# Shaping a minibinder's interface with an SRPBCC family protein

The target was an SRPBCC family protein from Streptosporangiales, possibly a single domain of it.

Target sequence: MSGAAREVRVTVAHACAAPADRLWETLVDWDLHEQWMVLTRAHGGRGEGATVEAFTGVGRLGFPDTMEITNWRPATRESAGVCEVVHRGSVVRGRGRFDVVPLLGGRSRITWTEWVEPPLGALGRLGWPVAKAPLALLLRRSLRNLGELAQRR

The starting design was a helical minibinder of 92 residues.

Starting sequence: SEEEAGGETARLLTELSALIIVLAESDDEEAQEEAFSLAAIFIEVVIHVSLALNYRERHGDTPEARRLVESAYRSAIRRLGRALDEARRRRQ

The predicted pose of the binder on its target:
């Protein structure tokens, strides 16, 4: 039988009219996080081993999301970049990955993958399929906002 | 009862998720914005209930933990019910 915790996966992507190096710099400027990610503030460092601390919520209601960067390769105008993290907090557990790749014509694409452990309690009976679509919609909208921000810089 | 409130909350979340999918697939920009707004409510409710349940698991079944869990379920049912009722009225 299953002996290990099961991770569920959500993947979203967005292409935009900014070059990959600009999209990358916008992504990893953590102070800009609140301009593109819904109800989230963040701060932190860069490079493998650095910590990123995020808070998602409205006023006092919310949760922290502490992450450690475990893979870091900046994108350039011509080459793909990657940022992987492990979620160290009590609410969000698992790992995340951003891939930023150049496209023709000075465009780029970002792909965001989260591997998360399902939450505990009564909502565990809800099932991942019920929660996946709402979550994917929020993450995809966030990537659209990120792309728009990168295009304006 | 807590079991009844948990079941009702899950049922309402399932109904809301189905509506979110339908609205998100629409060509109508207003429907897509509604889908996003409802998705935010969905996730916030899930987080609120999860925090209350996690508190009880960590601290035990104290009077404070019972109040937090009960409050979270009651709030979830009210909020999800209002969101679904309003969405139904817009479709009439």
């Amino acid at each position: 039988m299953s002996g290990a915790a099961r991770e569920v996966r959500v993947t979203v992507a967005h292409a935009c009219a900014a070059p990959a190096d600009r999209l990358w710099e916008t992504l990893v400027d953590w102070d800009l996080h609140e301009q593109w990610m819904v109800l989230t503030r963040a701060h932190g460092g860069r490079g493998e081993g650095a910590t990123v601390e995020a808070f998602t919520g409205v006023g006092r209601l919310g949760f922290p999301d502490t992450m450690e960067i475990t893979n870091w390769r900046p994108a350039t105008r011509e080459s793909a970049g990657v940022c992987e993290v492990v979620h160290r907090g009590s609410v969000v557990r698992g790992r995340g990955r951003f891939d930023v790749v150049p496209l023709l014509g000075g465009r780029s694409r970002i792909t965001w993958t989260e591997w998360v452990e399902p939450p505990l309690g009564a909502l565990g009976r809800l099932g991942w399929p019920v929660a996946k679509a709402p979550l994917a919609l929020l993450l995809r909208r966030s990537l659209r906002n990120l792309g728009e921000l990168a295009q304006r810089r | 009862s807590e079991e009844e409130a948990g079941g009702e909350t899950a049922r309402l979340l399932t109904e809301l998720s189905a509506l979110i999918i339908v609205l998100a697939e629409s060509d109508d920009e207003e429907a897509q914005e509604e889908a996003f707004s409802l998705a935010a409510i969905f996730i916030e409710v899930v987080i609120h209930v999860s925090l209350a349940l996690n508190y009880r698991e960590r601290h035990g079944d104290t009077p404070e933990a019972r109040r937090l869990v009960e409050s979270a379920y009651r709030s979830a049912i009210r909020r999800l019910g209002r969101a679904l009722d309003e969405a139904r009225r817009r479709r009439q």

All structures were computed, and so was each verdict on whether binding rose, fell or held steady; nothing was measured.

Binder helix 1 lay along target L126, V130, A133, P134 and L137, with binder S17 hydrogen bonding to the backbone of V130. Helix 2 ran from a salt bridge between binder E33 and target R141, past target L138, to the target's G62 and F63. Each variant was made from the best design so far, called the current lead.

## Along helix 2

The first variant was I43V/L53Y. Binder I43 had rested on target L135 and L138, and binder L53 on target G121 and A122. The variant showed essentially unchanged predicted binding. V43 kept only L138, while Y53 settled against target L120. Either both changes were tolerated or their effects cancelled, and neither was kept.

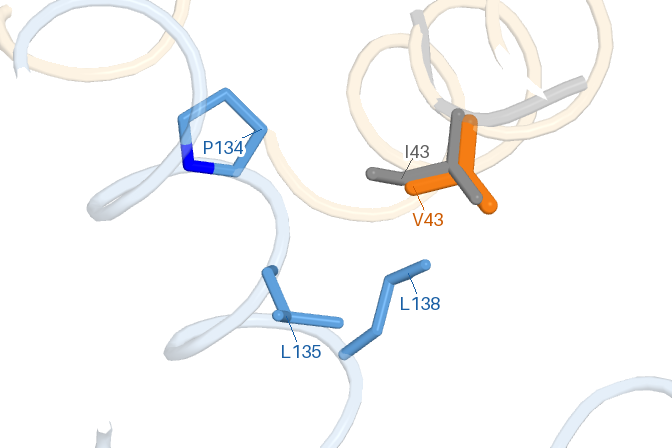
I43V near target P134, L135 and L138, with the old side chain gray, the new one orange and target residues blue. In every panel, a dashed line is a polar contact in that particular model; the description keeps to bonds found in a majority of the models.

Next came A39S, at an alanine lying against target P134 and L138. With this change, the binder's modelled hold on the target stayed about the same. Serine met the same residues, probably because it is nearly as small as alanine. The starting design remained the current lead.

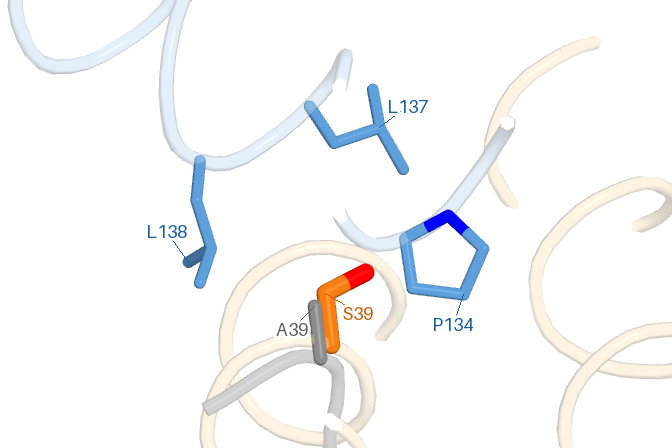
A39S beside target P134, L137 and L138.

N54Q lengthened a polar side chain that only grazed target S90. Its predicted affinity, set against the current lead, came out about even. Q54 brushed target S90 and V91, apparently too lightly to matter, and was not retained.

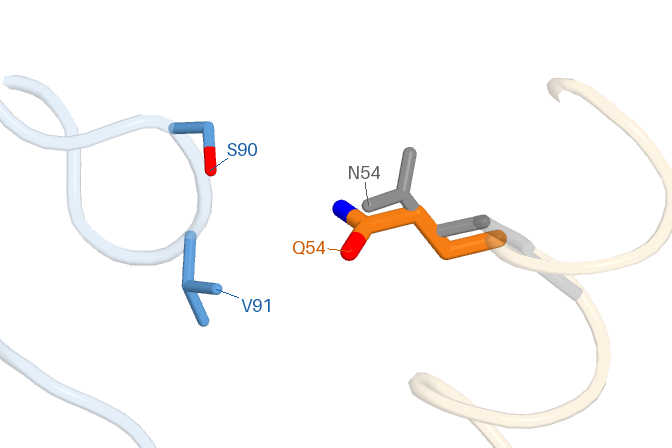
N54Q with target S90 and V91.

A40V/I43A enlarged a residue that had just reached target L138 and shrank the one resting on L135 and L138. With both applied, the association was predicted to strengthen, and this became the current lead. V40 lightly touched target V38 and L138, A43 lightly touched target L39 and L138, and binder S17 gained packing against target P134. Redistributing bulk may have let the helices seat better, though neither change can be credited alone.

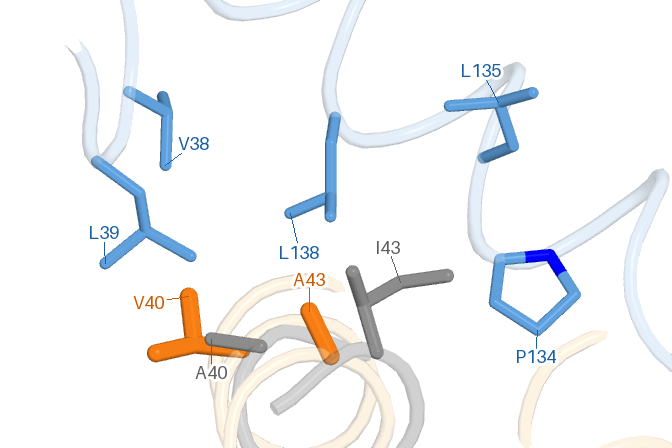
A40V and I43A among target V38, L39, P134, L135 and L138.

## Around target L137, L138 and R141

F36L replaced an aromatic ring that lay against target V38, L138 and R141. Computed binding strength seemed lower than for the current lead. Leucine kept only R141, and binder S17 lost its packing on P134. The broad ring probably spanned a hydrophobic patch that leucine could not cover, so F36 stayed.

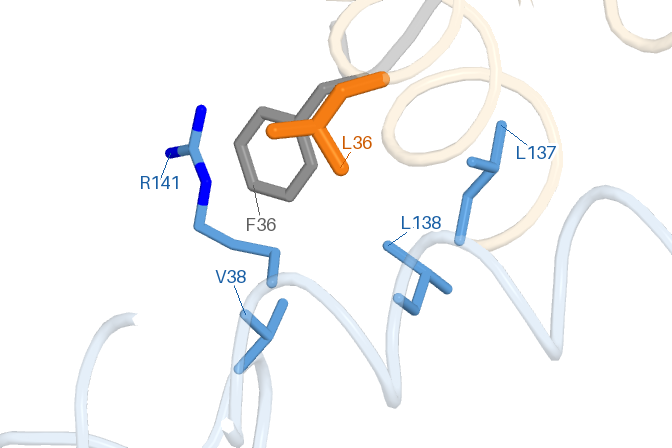
F36L with target V38, L137, L138 and R141.

A35V added bulk where alanine had skimmed target L137. In silico, affinity declined relative to the current lead. Yet V35 packed against L137, as did binder A24, so the contacts did not explain the loss. The change was dropped.

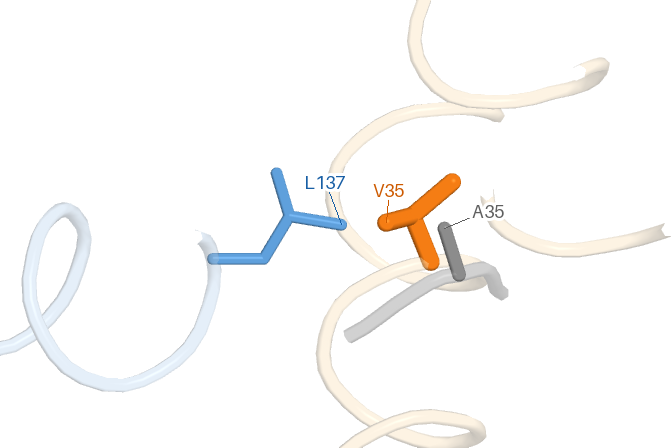
A35V next to target L137.

E33I/I47V altered a glutamate that by now formed salt bridges with target R141 and R144, and an isoleucine resting on target F63. This variant showed far poorer predicted binding and was discarded. It could not be placed reliably on the target, so its contacts were unknown. Losing charge pairing and shortening a hydrophobic contact could each have contributed.

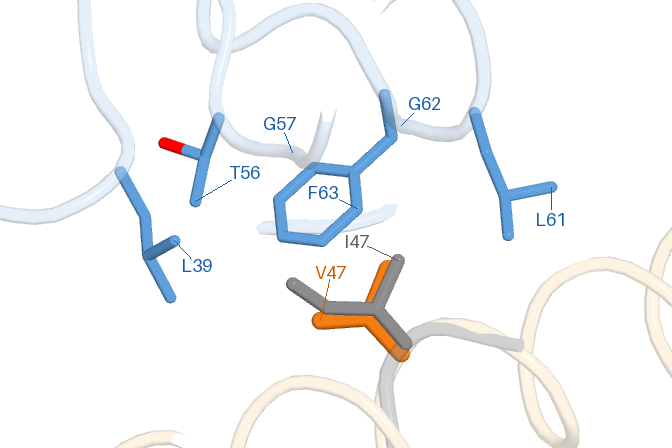
I47V, with the variant overlaid on the earlier design's pose, near target L39, T56, G57, L61, G62 and F63.

## The start of helix 1 and the middle of helix 2

E3W put a large aromatic residue where glutamate had only brushed target R125. The predicted grip on the target was essentially unchanged. W3 packed against R125 and made a backbone hydrogen bond to it, but such contacts may be worth little at an exposed helix end. It was not adopted.

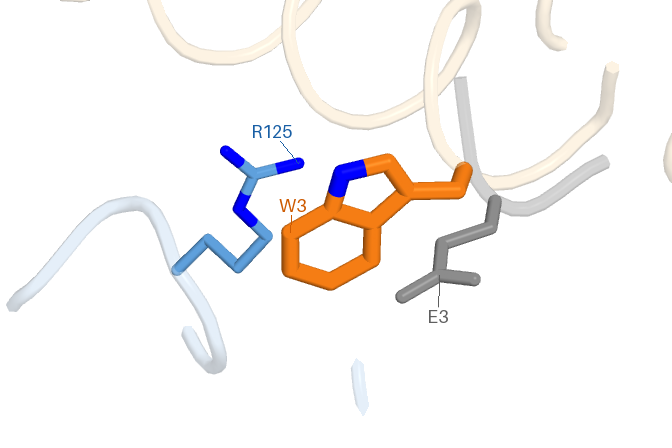
E3W beside target R125.

I47H changed the isoleucine on target F63. Its computed affinity came out far behind the current lead's. Histidine still met F63, but other contacts disappeared: binder E33 with target R144, binder E44 with target V58, and binder H48 with target L61. A flat, polar ring probably suited this greasy site poorly and unsettled the helix, so I47 remained.

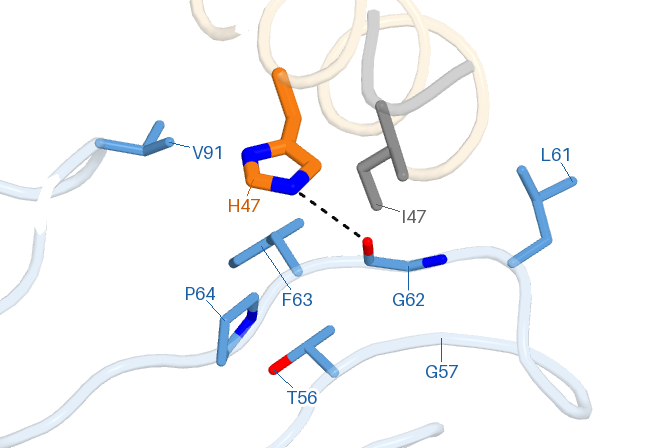
I47H among target T56, G57, L61, G62, F63, P64 and V91.

F36L/A87G combined replacement of the ring on target V38, L138 and R141 with a change in helix 3, where A87 had no lasting target contact. The pair was predicted to weaken binding and was set aside. L36 again kept only R141, binder S17 lost P134, and G87 made no steady contact. F36L alone had behaved similarly and was probably enough to explain the result.

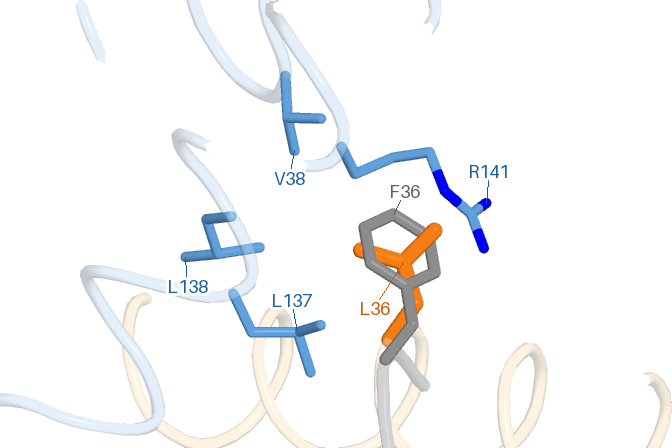
F36L, from F36L/A87G, near target V38, L137, L138 and R141.

G6A/A39S changed a glycine that grazed target R125 and the alanine on target P134 and L138. Predicted binding strength seemed level with the current lead. A6 brushed target A122 instead, and S39 kept alanine's partners. Binder A24 gained packing on target L137 while S17 lost it on P134, perhaps an even trade. Neither change was kept.

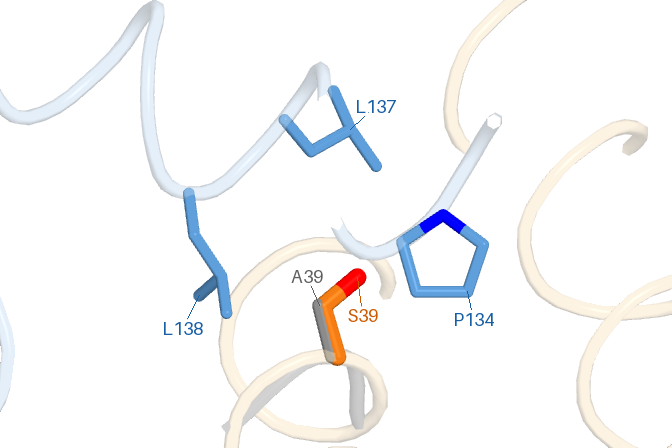
A39S, from G6A/A39S, with target P134, L137 and L138.

A39S was then tried alone on the current lead, again at the contact with target P134 and L138. In silico, its affinity was on par with that lead's. The same gain at A24 and loss at S17 appeared, so these shifts did not require G6A. Serine seemed to fit without offering an advantage, and alanine stayed.

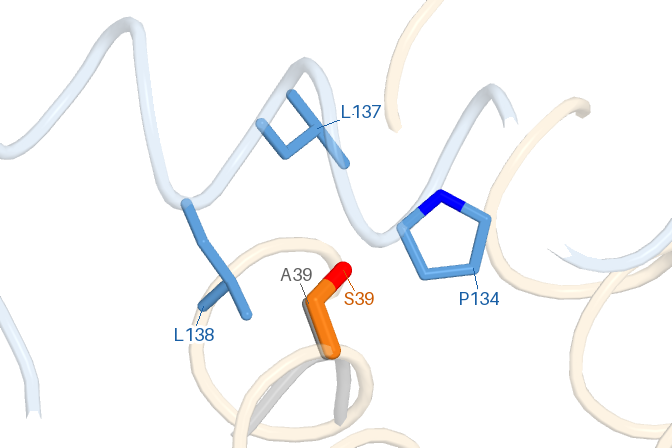
A39S alone, near target P134, L137 and L138.

## Both helices along the target surface

L13I/F42Y changed a leucine on target L126 and a phenylalanine on target V130, A131 and P134. The variant showed much poorer modelled binding and was dropped. I13 left L126 and only skimmed V130, while Y42 kept A131 and P134 but lost V130. Tyrosine's hydroxyl may have been unwelcome on this nonpolar surface, although the altered branching at position 13 could also have mattered.

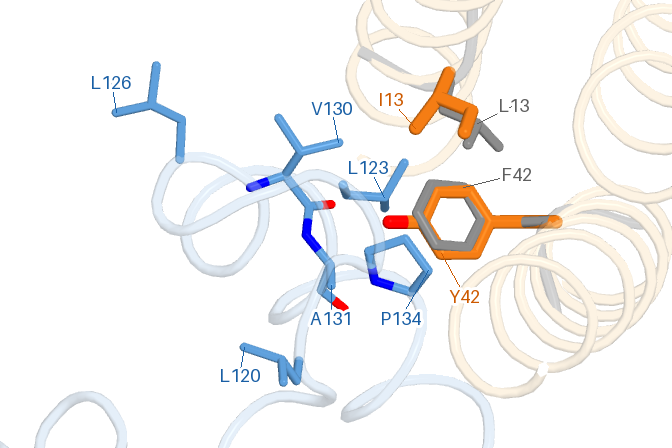
L13I and F42Y with target L120, L123, L126, V130, A131 and P134.

E3I revisited the glutamate that brushed target R125. The binder's computed hold stayed much as it was. I3 made no lasting contact and was not retained. Together with E3W, this suggested that position 3 contributed little.

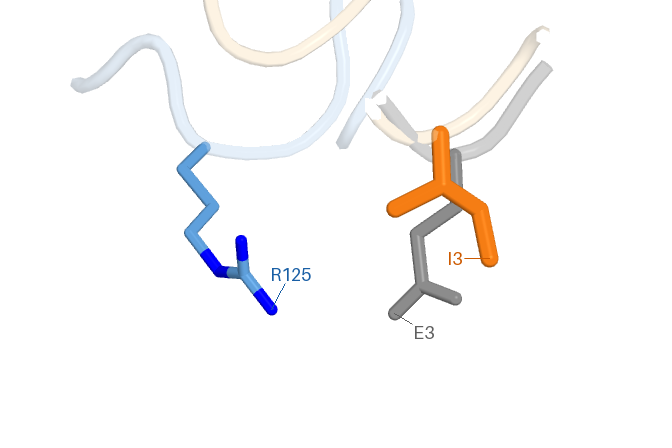
E3I near target R125.

L13I/F36L altered the residue on target L126 and the ring on target V38, L138 and R141. Against the current lead, predicted affinity came out behind. I13 only grazed target V130, and L36 kept just R141. Binder T14 also lost V130, S17 lost P134, and E33 lost R144. Since F36L was already unfavorable alone, the part played by L13I stayed uncertain. Both were discarded.

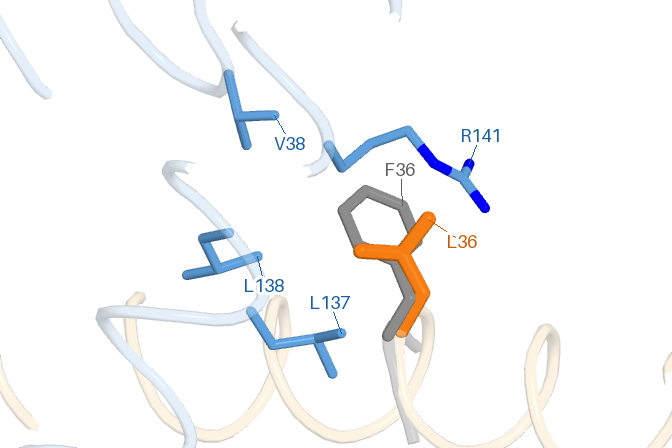
F36L, from L13I/F36L, beside target V38, L137, L138 and R141.

S17M/E44V replaced the serine that hydrogen bonded to the target's V130 backbone and packed on V130 and P134, along with a glutamate resting on target V58. With these applied, binding was expected to weaken sharply. No trustworthy bound arrangement emerged, and the variant was dropped. Methionine lacks serine's hydroxyl and needs more room, a plausible cause, but E44V could not be excluded.

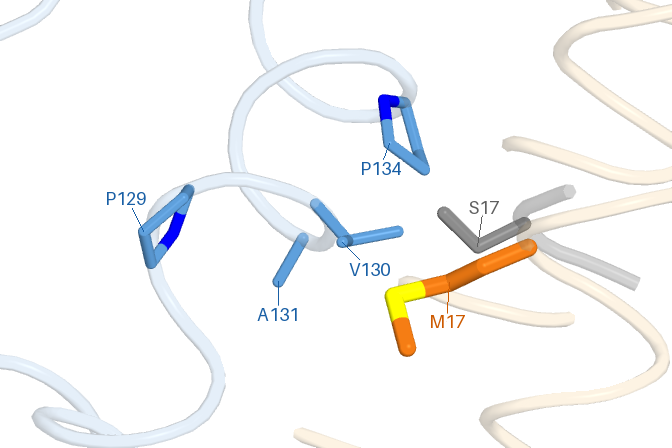
S17M with target P129, V130, A131 and P134.

## Helix 2 beside the target's loops

S50V changed a serine that had no steady contact with the target. Predicted binding strength seemed higher than for the current lead, and the change was carried forward. V50 packed against target P119 and binder L53 gained target L120, although binder L13 lost L126. Valine probably supplied a nonpolar surface that this hydrophobic loop could rest against.

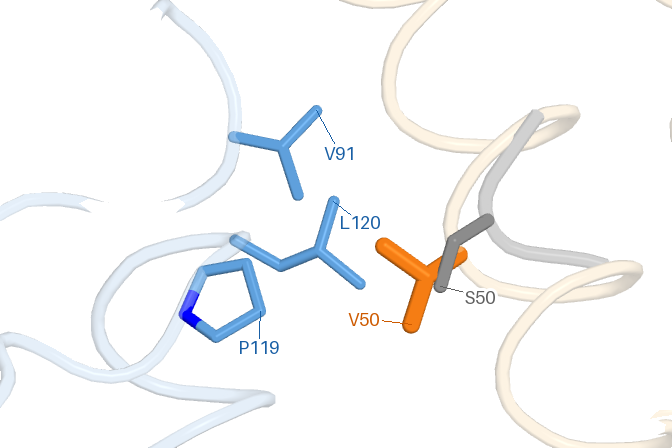
S50V near target V91, P119 and L120.

## What this target wants

The best design overall carried A40V/I43A/S50V. It was predicted to bind far better than the starting design, with a confidently modelled interface.

Final sequence: SEEEAGGETARLLTELSALIIVLAESDDEEAQEEAFSLAVIFAEVVIHVVLALNYRERHGDTPEARRLVESAYRSAIRRLGRALDEARRRRQ

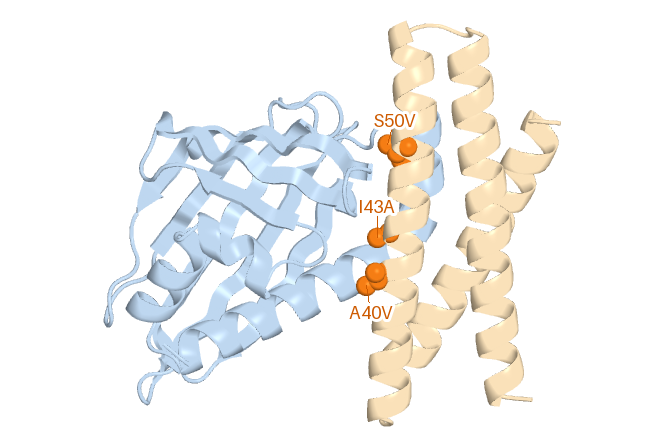
The final complex, with the target pale blue, the binder pale orange and side chains that differ from the start as orange spheres.

The predictions favored a mostly hydrophobic helix 2. The clearest preferences, from single changes, were an aromatic F36 over target V38, L138 and R141, an aliphatic I47 against target F63, and a compact nonpolar V50 against target P119. Small side chains suited positions 35 and 39, with alanine or serine acceptable at 39, and V40 with A43 was favored as a pair.

Binder S17 at the target's V130 backbone, E33 at the target's arginines, F42 over target V130, A131 and P134, and E44 on target V58 also looked worth preserving, though each was changed only alongside another residue. Binder T14, I20, I21, A24, H48 and L51 added packing that was never probed directly.

The predictions argued against leucine at 36, histidine at 47 and valine at 35, and against the pairs E33I/I47V, L13I/F42Y and S17M/E44V. Changes tried at peripheral positions 3, 6 and 54 offered no computed gain, even when they added contacts.